The target was the Transposase IS30-like HTH domain-containing protein from Chelatococcus.

Target sequence: MRVPSRRLTDADAAIIKALMREGWLQSDIASLMGCNSGRIAEIASGSKFSDIAAADLHTADGASRLARLQVDWTLRIGRQLSAALRPSGTFF

Starting binder sequence: SSKLLKKYKKLSKKLQEFAENYGDASDEEKAEMLLEAAKTFEEMEEVAKEVAELLGNTDEEIQQAIRVARVQAKTVYKMYDYKMKELQ

Predicted starting complex, target first:
């Protein structure tokens, strides 16, 4: 089953660049951002978002942006887990 | 099971509160909130592992849930470590 790749925004790219600066593996960044690693590689090479500055994850604004992204991903995972655990329920 | 989903939803609510309140918190409160959020992501990883065990697991989406929670916890622990040094 193919998982749809979400479209990355300038704000996403800023966070991705911050994580790369902090030394995270591209595969871990892809997991955190909910996108495939090819998207991360494009940003790392400078072929996309080259004009976007890295966020500062240690400021209130940068940390809050990351937290909201993490919550959104957590809620999506929650729906996936709920679907996987439904023994008799189906979507109608 | 319903117990696992209930635990996951409780943990998700804690993270929503973290995200809503972090920006306005004092620096000392921010450090405490980061530590609690990191521990919450660790608990979410454990829930995802329990789901994987229950399902006899080869499902890519469940394995992704485990990896994502682990990376989230690691990220927030690093932010906590930085904040603690900043407060020193």
């Amino acid at each position: 089953m193919r998982v749809p790749s979400r479209r990355l925004t300038d704000a996403d790219a800023a966070i991705i660049k911050a994580l790369m600066r902090e030394g995270w593996l591209q595969s871990d960044i892809a997991s955190l951002m909910g996108c495939n690693s090819g998207r991360i590689a494009e940003i790392a090479s400078g072929s996309k978002f080259s004009d976007i500055a890295a966020a500062d994850l240690h400021t209130a604004d940068g940390a809050s942006r990351l937290a909201r992204l993490q919550v959104d991903w957590t809620l999506r995972i929650g729906r996936q887990l709920s679907a996987a655990l439904r023994p008799s329920g189906t979507f109608f | 099971s319903s117990k696992l989903l209930k635990k996951y939803k409780k943990l998700s609510k804690k993270l929503q509160e973290f995200a809503e309140n972090y920006g306005d918190a004092s620096d000392e409160e921010k450090a405490e909130m980061l530590l609690e959020a990191a521990k919450t992501f660790e608990e979410m990883e454990e829930v995802a592992k329990e789901v994987a065990e229950l399902l006899g697991n080869t499902d890519e989406e469940i394995q992704q849930a485990i990896r994502v929670a682990r990376v989230q916890a690691k990220t927030v622990y690093k932010m906590y470590d930085y904040k603690m040094k900043e407060l020193q």

All structures and binding outcomes described here were predicted by computation, and none was measured.

## Design 1

The first swap was K to R at position 78, in the binder's third helix, where lysine lay against target W24. It was predicted to strengthen binding and was carried forward. Arginine kept the W24 contact and added a hydrogen bond to the backbone of target E22, probably helped by the reach of its guanidinium group.

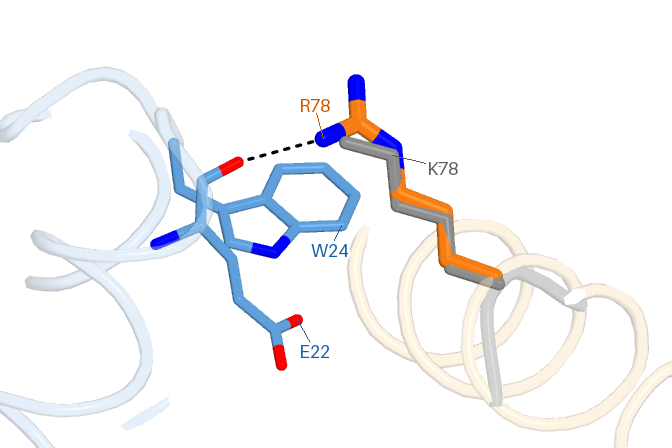
K to R at position 78 near target E22 and W24, with the old side chain gray, the new one orange and target residues blue. Each close-up shows one of several predicted models, with close polar atoms joined by dashes; the discussion ignores those that don't recur across predictions.

## Design 2

L to N at position 55, in the second helix, replaced a leucine resting on target A84 and L85. Predicted binding was much weaker than for the best design so far. Asparagine only grazed A84, and binder Y8 lost its hold on target T74, shifting toward G78 and S82. A small polar side chain probably covered this hydrophobic patch poorly.

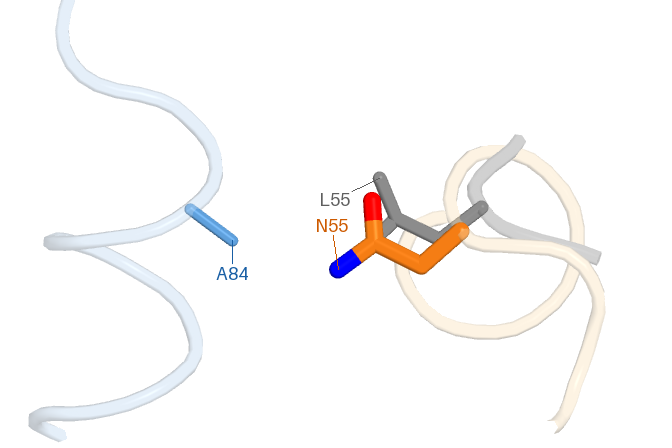
L to N at position 55 near target A84, with the old binder overlaid on the new pose.

## Design 3

Binder Q64, in the third helix, touched target W73 before a swap of Q to Y at position 64. This was predicted to weaken binding. Tyrosine retained W73, packed against target S31 and hydrogen-bonded to its backbone, so the contacts did not explain the decline.

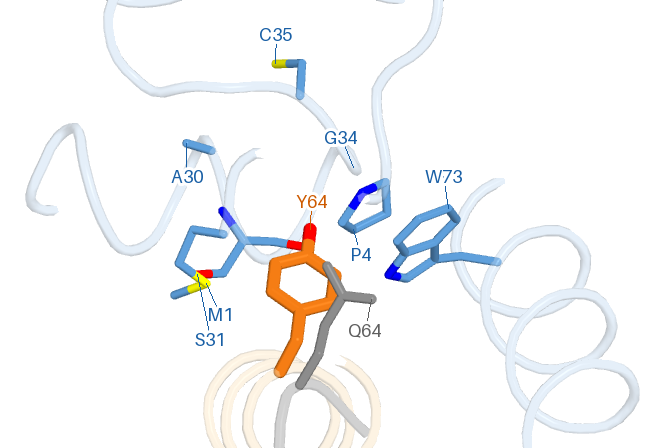
Q to Y at position 64, with nearby target residues including S31 and W73.

## Design 4

Two swaps were combined: Y to H at position 22, where the first helix met target A63, and L to Y at position 55, which touched target A84 and L85. Predicted binding was essentially unchanged, and neither was kept. Histidine only brushed target A63, S64 and A67, while tyrosine packed on L85. Its ring may have preserved the nonpolar cover that asparagine lacked.

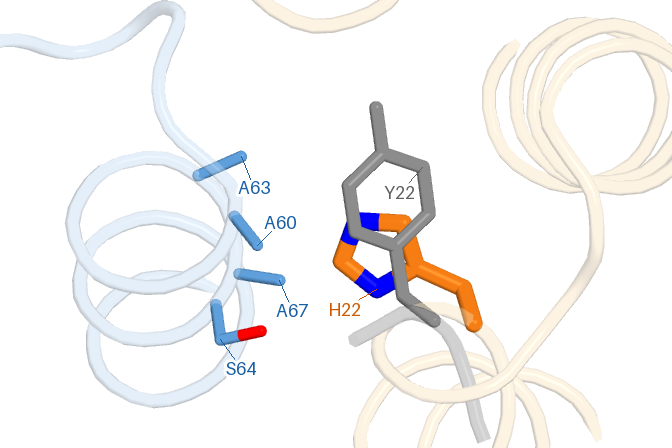
Y to H at position 22 near target A60, A63, S64 and A67.

## Design 5

L to I at position 5 altered a first-helix residue nestled against target L81, S82 and L85. The swap made little difference to predicted binding and was not retained. Isoleucine touched the same residues, suggesting that this patch accepted either hydrophobic shape.

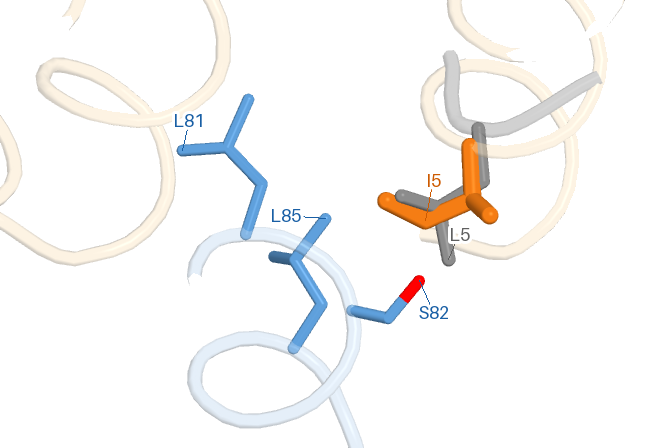
L to I at position 5 beside target L81, S82 and L85.

## Design 6

F to Y at position 41, in the second helix, accompanied K to A at position 83, in the third. The phenylalanine had lightly touched target Q70 and T74, and the lysine target H58. Predicted binding stayed level, and the pair was set aside. The tyrosine hydrogen-bonded to Q70, alanine made no lasting contact, and binder K74 gained a salt bridge with target D28. These polar additions brought no evident net benefit.

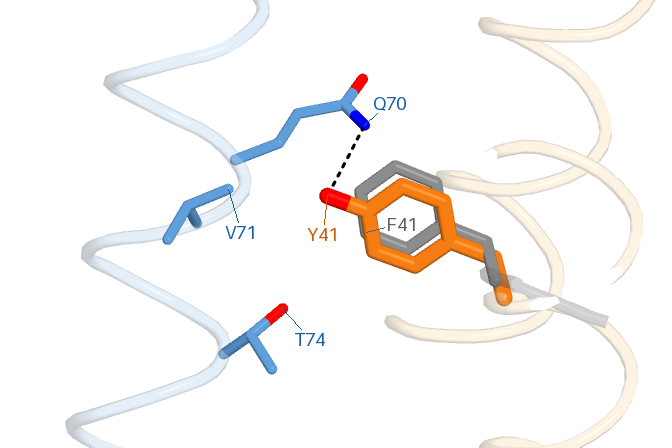
F to Y at position 41 near target Q70, V71 and T74.

## Design 7

R to E at position 78 reversed the charge of the residue that touched target W24 and bonded to the E22 backbone. The model predicted weaker binding. Glutamate still reached W24 but lost the hydrogen bond and brought a negative charge close to E22. Either effect could have been costly in this particular arrangement of the interface.

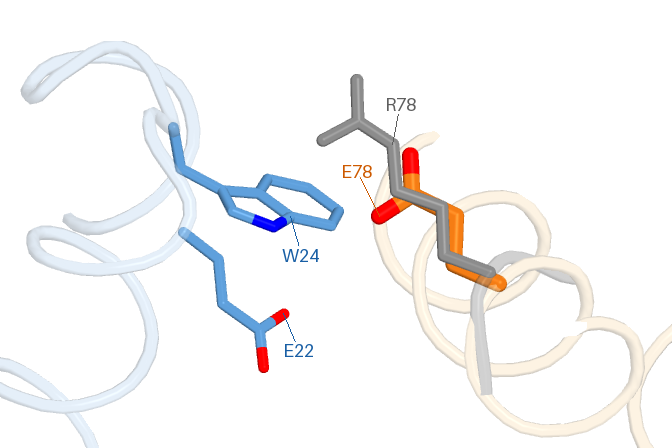
R to E at position 78 beside target E22 and W24.

## Design 8

This design paired S to T at position 12 with K to R at position 30. The first-helix serine had skimmed target T74 and L75, and the second-helix lysine had rested on target A60. Predicted binding hardly moved, so both were dropped. Threonine packed more fully, presumably through its extra methyl group, while arginine loosened the A60 contact; the effects may have cancelled.

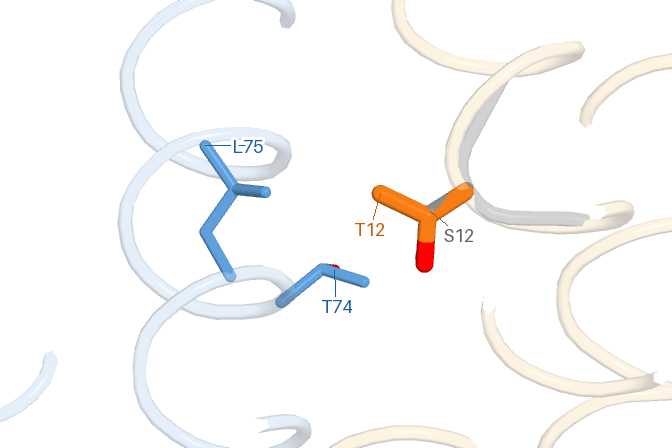
S to T at position 12 near target T74 and L75.

## Design 9

Q to D at position 16 changed a first-helix residue lying on target V71, and R to Y at position 67 changed a third-helix residue just touching target S31. Binding was predicted to remain about the same, and the pair was not adopted. Aspartate kept V71 and formed a salt bridge with target R68, while tyrosine packed on S31 and hydrogen-bonded to target D28. The cost of removing water from these polar groups may have offset their new bonds.

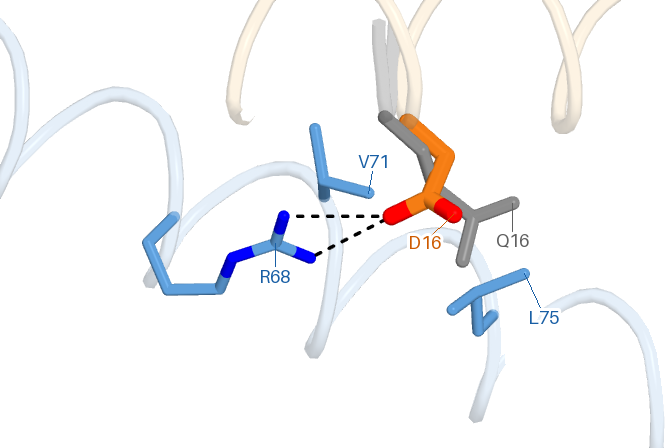
Q to D at position 16 near target R68, V71 and L75.

## Design 10

Late in the third helix, M to E at position 79 was made with Y to I at position 82. Methionine had packed against target A63 and L66, and tyrosine against target H58. Together the swaps were predicted to weaken binding sharply. Isoleucine still met H58. Glutamate hydrogen-bonded to H58 but abandoned the hydrophobic contacts and approached the like charge of target E22. That was a plausible cause, although neither swap was tested alone.

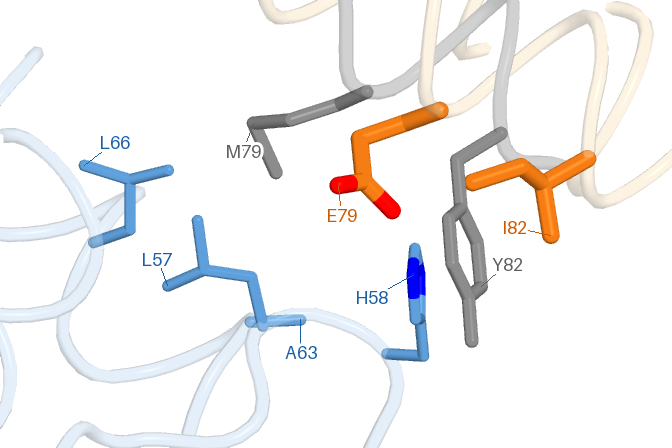
M to E at position 79 and Y to I at position 82 near target L57, H58, A63 and L66.

## Design 11

E to Q at position 61 removed the charge from a third-helix residue touching target Q80. Predicted binding was comparable to that of the best design so far, which stood. Glutamine made only glancing contact with target V3 and Q80, suggesting that little depended on this charge.

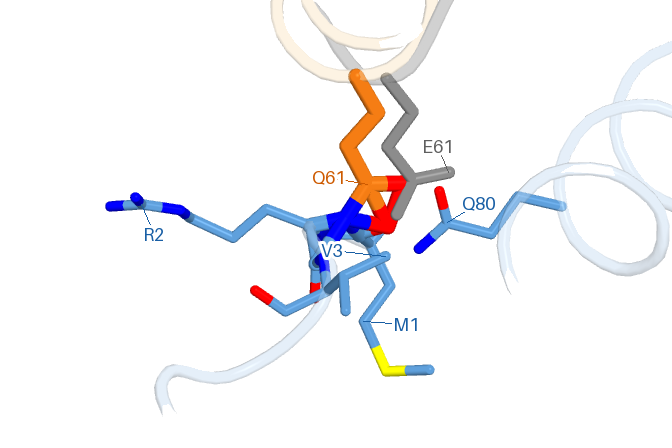
E to Q at position 61 near target M1, R2, V3 and Q80.

## Design 12

E to D at position 61 shortened the side chain on target Q80, and R to Y at position 78 replaced the one on target E22 and W24. No appreciable change in binding was predicted, and neither was carried forward. Aspartate contacted target R2 instead. Tyrosine packed against E22, W24 and H58 of the target and hydrogen-bonded to E22 and H58, perhaps standing in for arginine without needing a positive charge.

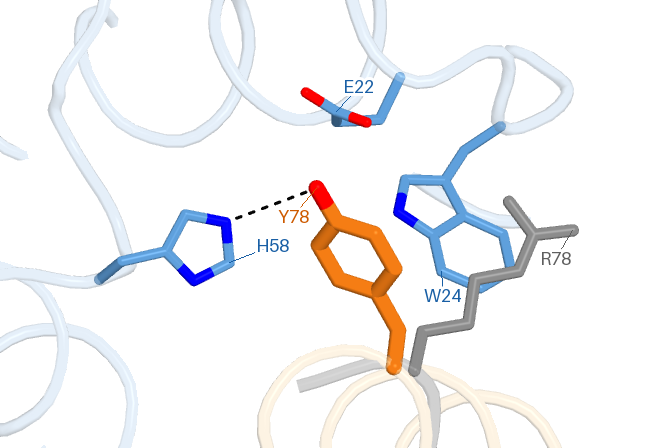
R to Y at position 78 beside target E22, W24 and H58.

## Design 13

Y to E at position 8 came with L to P at position 54. The first-helix tyrosine had lain across target T74, G78 and L81, bonding to the T74 backbone; the second-helix leucine had barely reached target L85. Predicted binding fell steeply. Glutamate kept G78 and hydrogen-bonded to target S82 but gave up T74 and L81, and proline had no stable contact. Loss of the aromatic ring, disruption of the helix by proline, or both could have been responsible.

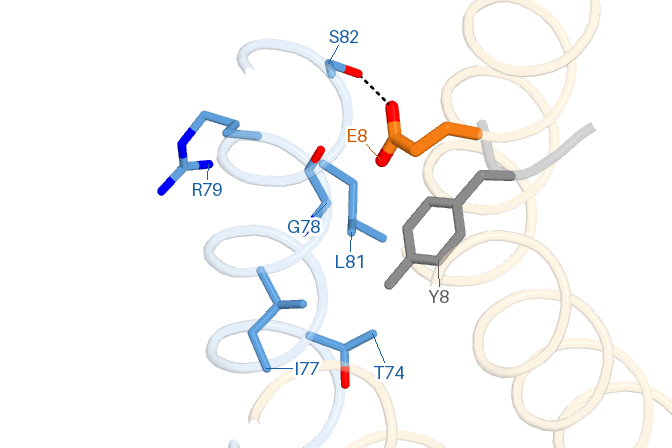
Y to E at position 8, with nearby target residues including T74, G78, L81 and S82.

## Design 14

The swaps were L to I at position 15 and G to M at position 23, both in the first helix. Leucine had marginal contact with target V71 and T74, and glycine with target A60 and S64. The pair was predicted to strengthen binding and became the best design so far. Isoleucine remained marginal, whereas methionine packed on A60. Elsewhere, binder Q64 left target W73 and hydrogen-bonded to D28 and S31. The added packing and this rearrangement may both have helped, but neither swap could be credited separately.

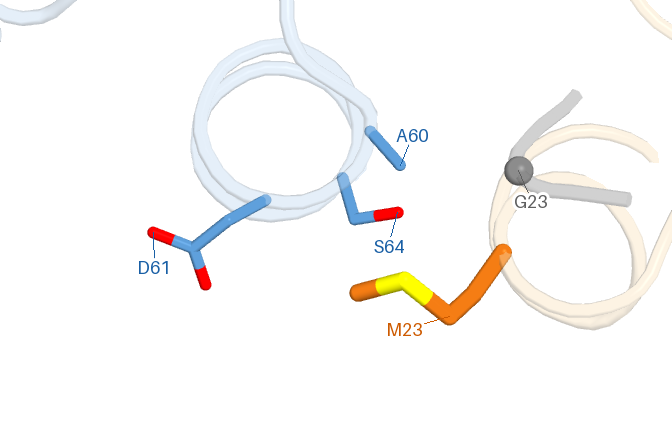
G to M at position 23 near target A60, D61 and S64.

## Design 15

Q to K at position 16 placed a positive charge where glutamine leaned on target V71. Predicted binding was little affected, and glutamine stayed. Lysine only grazed V71, which, together with the earlier aspartate variant, suggested a tolerant position.

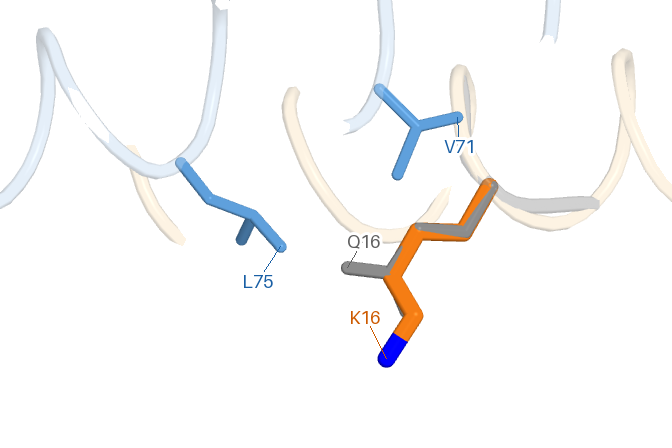
Q to K at position 16 near target V71 and L75.

## Design 16

R to Y at position 67 was now made alone, on a binder whose arginine touched target L25 and formed a salt bridge with target D28. It was predicted to weaken binding. Tyrosine found no steady partner, and binder Q64 lost its bonds to D28 and S31. The swap probably cost more than in design 9 because there was now a salt bridge to lose.

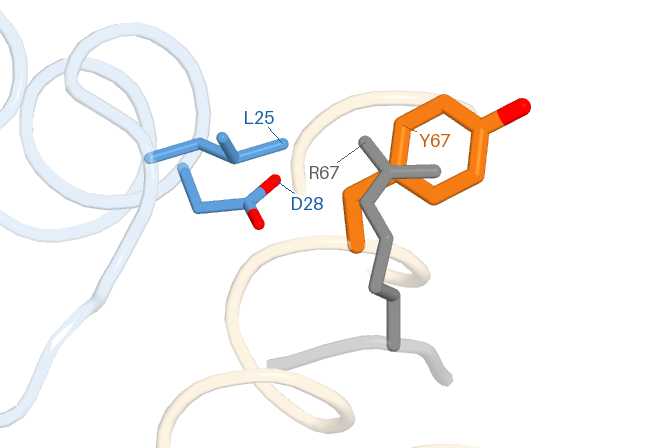
R to Y at position 67 near target L25 and D28.

## Design 17

R to E at position 78 was also revisited, with arginine now forming a salt bridge to target E22. Binding was predicted to stay roughly the same, and arginine was retained. Glutamate again sat near the like charge of E22, but binder K74 bonded to the E22 backbone and binder M23 reached target D61. These contacts may have compensated, which would explain the difference from design 7.

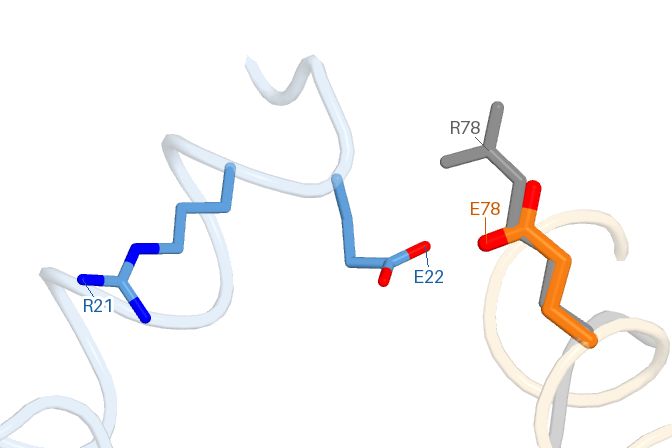
R to E at position 78 near target R21 and E22.

## Design 18

A to F at position 19 enlarged a first-helix residue on target A67, while Y to L at position 82 replaced the ring on target H58. Weaker binding was predicted. Phenylalanine spread over target A67, Q70 and V71, leucine scarcely reached H58, and the binder shifted, parting its Y8 from target T74 and its F18 from A67. The new ring may have wedged the helices apart, though the looser H58 contact could also have contributed.

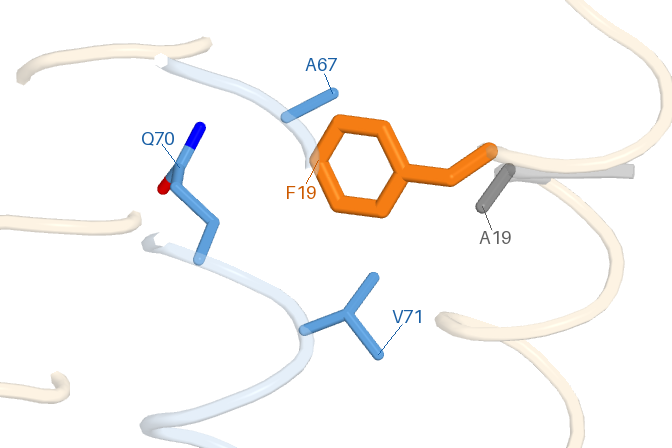
A to F at position 19 near target A67, Q70 and V71, with the old binder overlaid on the new pose.

## Design 19

V to A at position 71 and Q to N at position 72 shortened neighboring third-helix residues, both touching target W24. The swaps were predicted to strengthen binding and were kept. Both residues still met W24, and asparagine also packed against and hydrogen-bonded to target Q70. Binder S12 gained a hydrogen bond to target T74, and binder I15 settled onto Q70 and T74, although binder L55 lost target L85. The smaller side chains may jointly have allowed a closer fit.

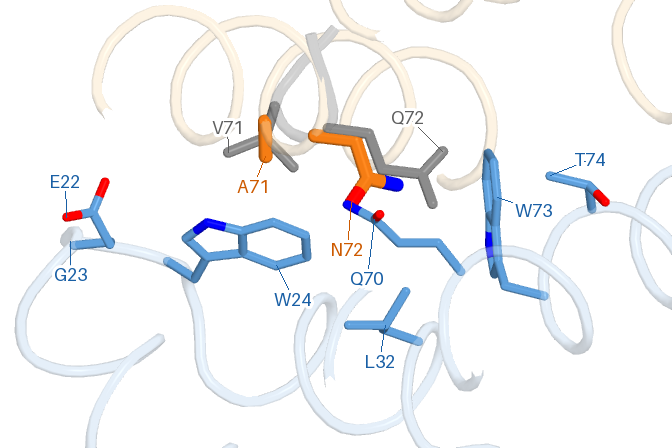
V to A at position 71 and Q to N at position 72, with nearby target residues including W24, Q70 and T74.

## What the predictions favored

Design 19 was the best overall, with a confidently modelled interface and much stronger predicted binding than the start. It carried I15, M23, A71, N72 and R78.

Final binder sequence: SSKLLKKYKKLSKKIQEFAENYMDASDEEKAEMLLEAAKTFEEMEEVAKEVAELLGNTDEEIQQAIRVARANAKTVYRMYDYKMKELQ

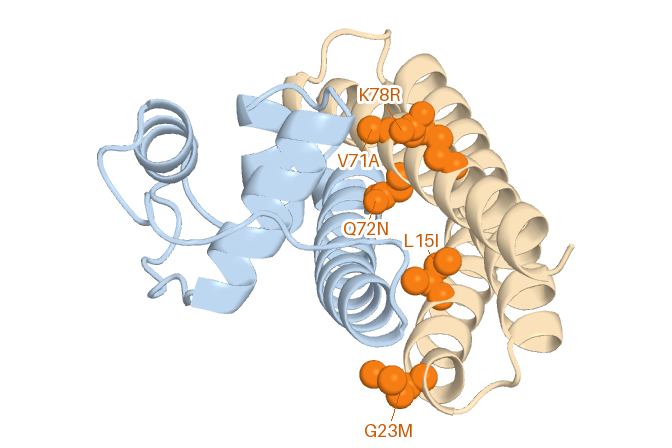
The final complex, with the target pale blue, the binder pale orange and side chains that differ from the start as orange spheres.

The predictions favored broad nonpolar coverage of the target's helical surface from A60 to L85. Binder L5 (or isoleucine), Y8 and V51 covered the end around target L81, with Y8 also bonding to the T74 backbone. Binder I15, F41 and M44 covered the stretch from Q70 to T74, while F18, a small A19, Y22, M23 and M79 covered A60 to A67, and Y82 met target H58.

Around target W24 and Q70, the compact pair A71 and N72 was preferred. The target's acidic residues were served by binder Q64 and R67 at D28, and by T75 and R78 at E22, although the need for either arginine depended on the surrounding design. Binder positions 16 and 61 tolerated the charge changes tried.

The predictions disfavored asparagine at position 55, tyrosine at 64 and removal of R67 once it had paired with D28. They also argued against acids at 8 or 79, proline at 54, a bulky ring at 19 and aliphatic replacements at 82, although these were tested only in pairs. Extra hydrogen bonds alone did not reliably improve predicted binding.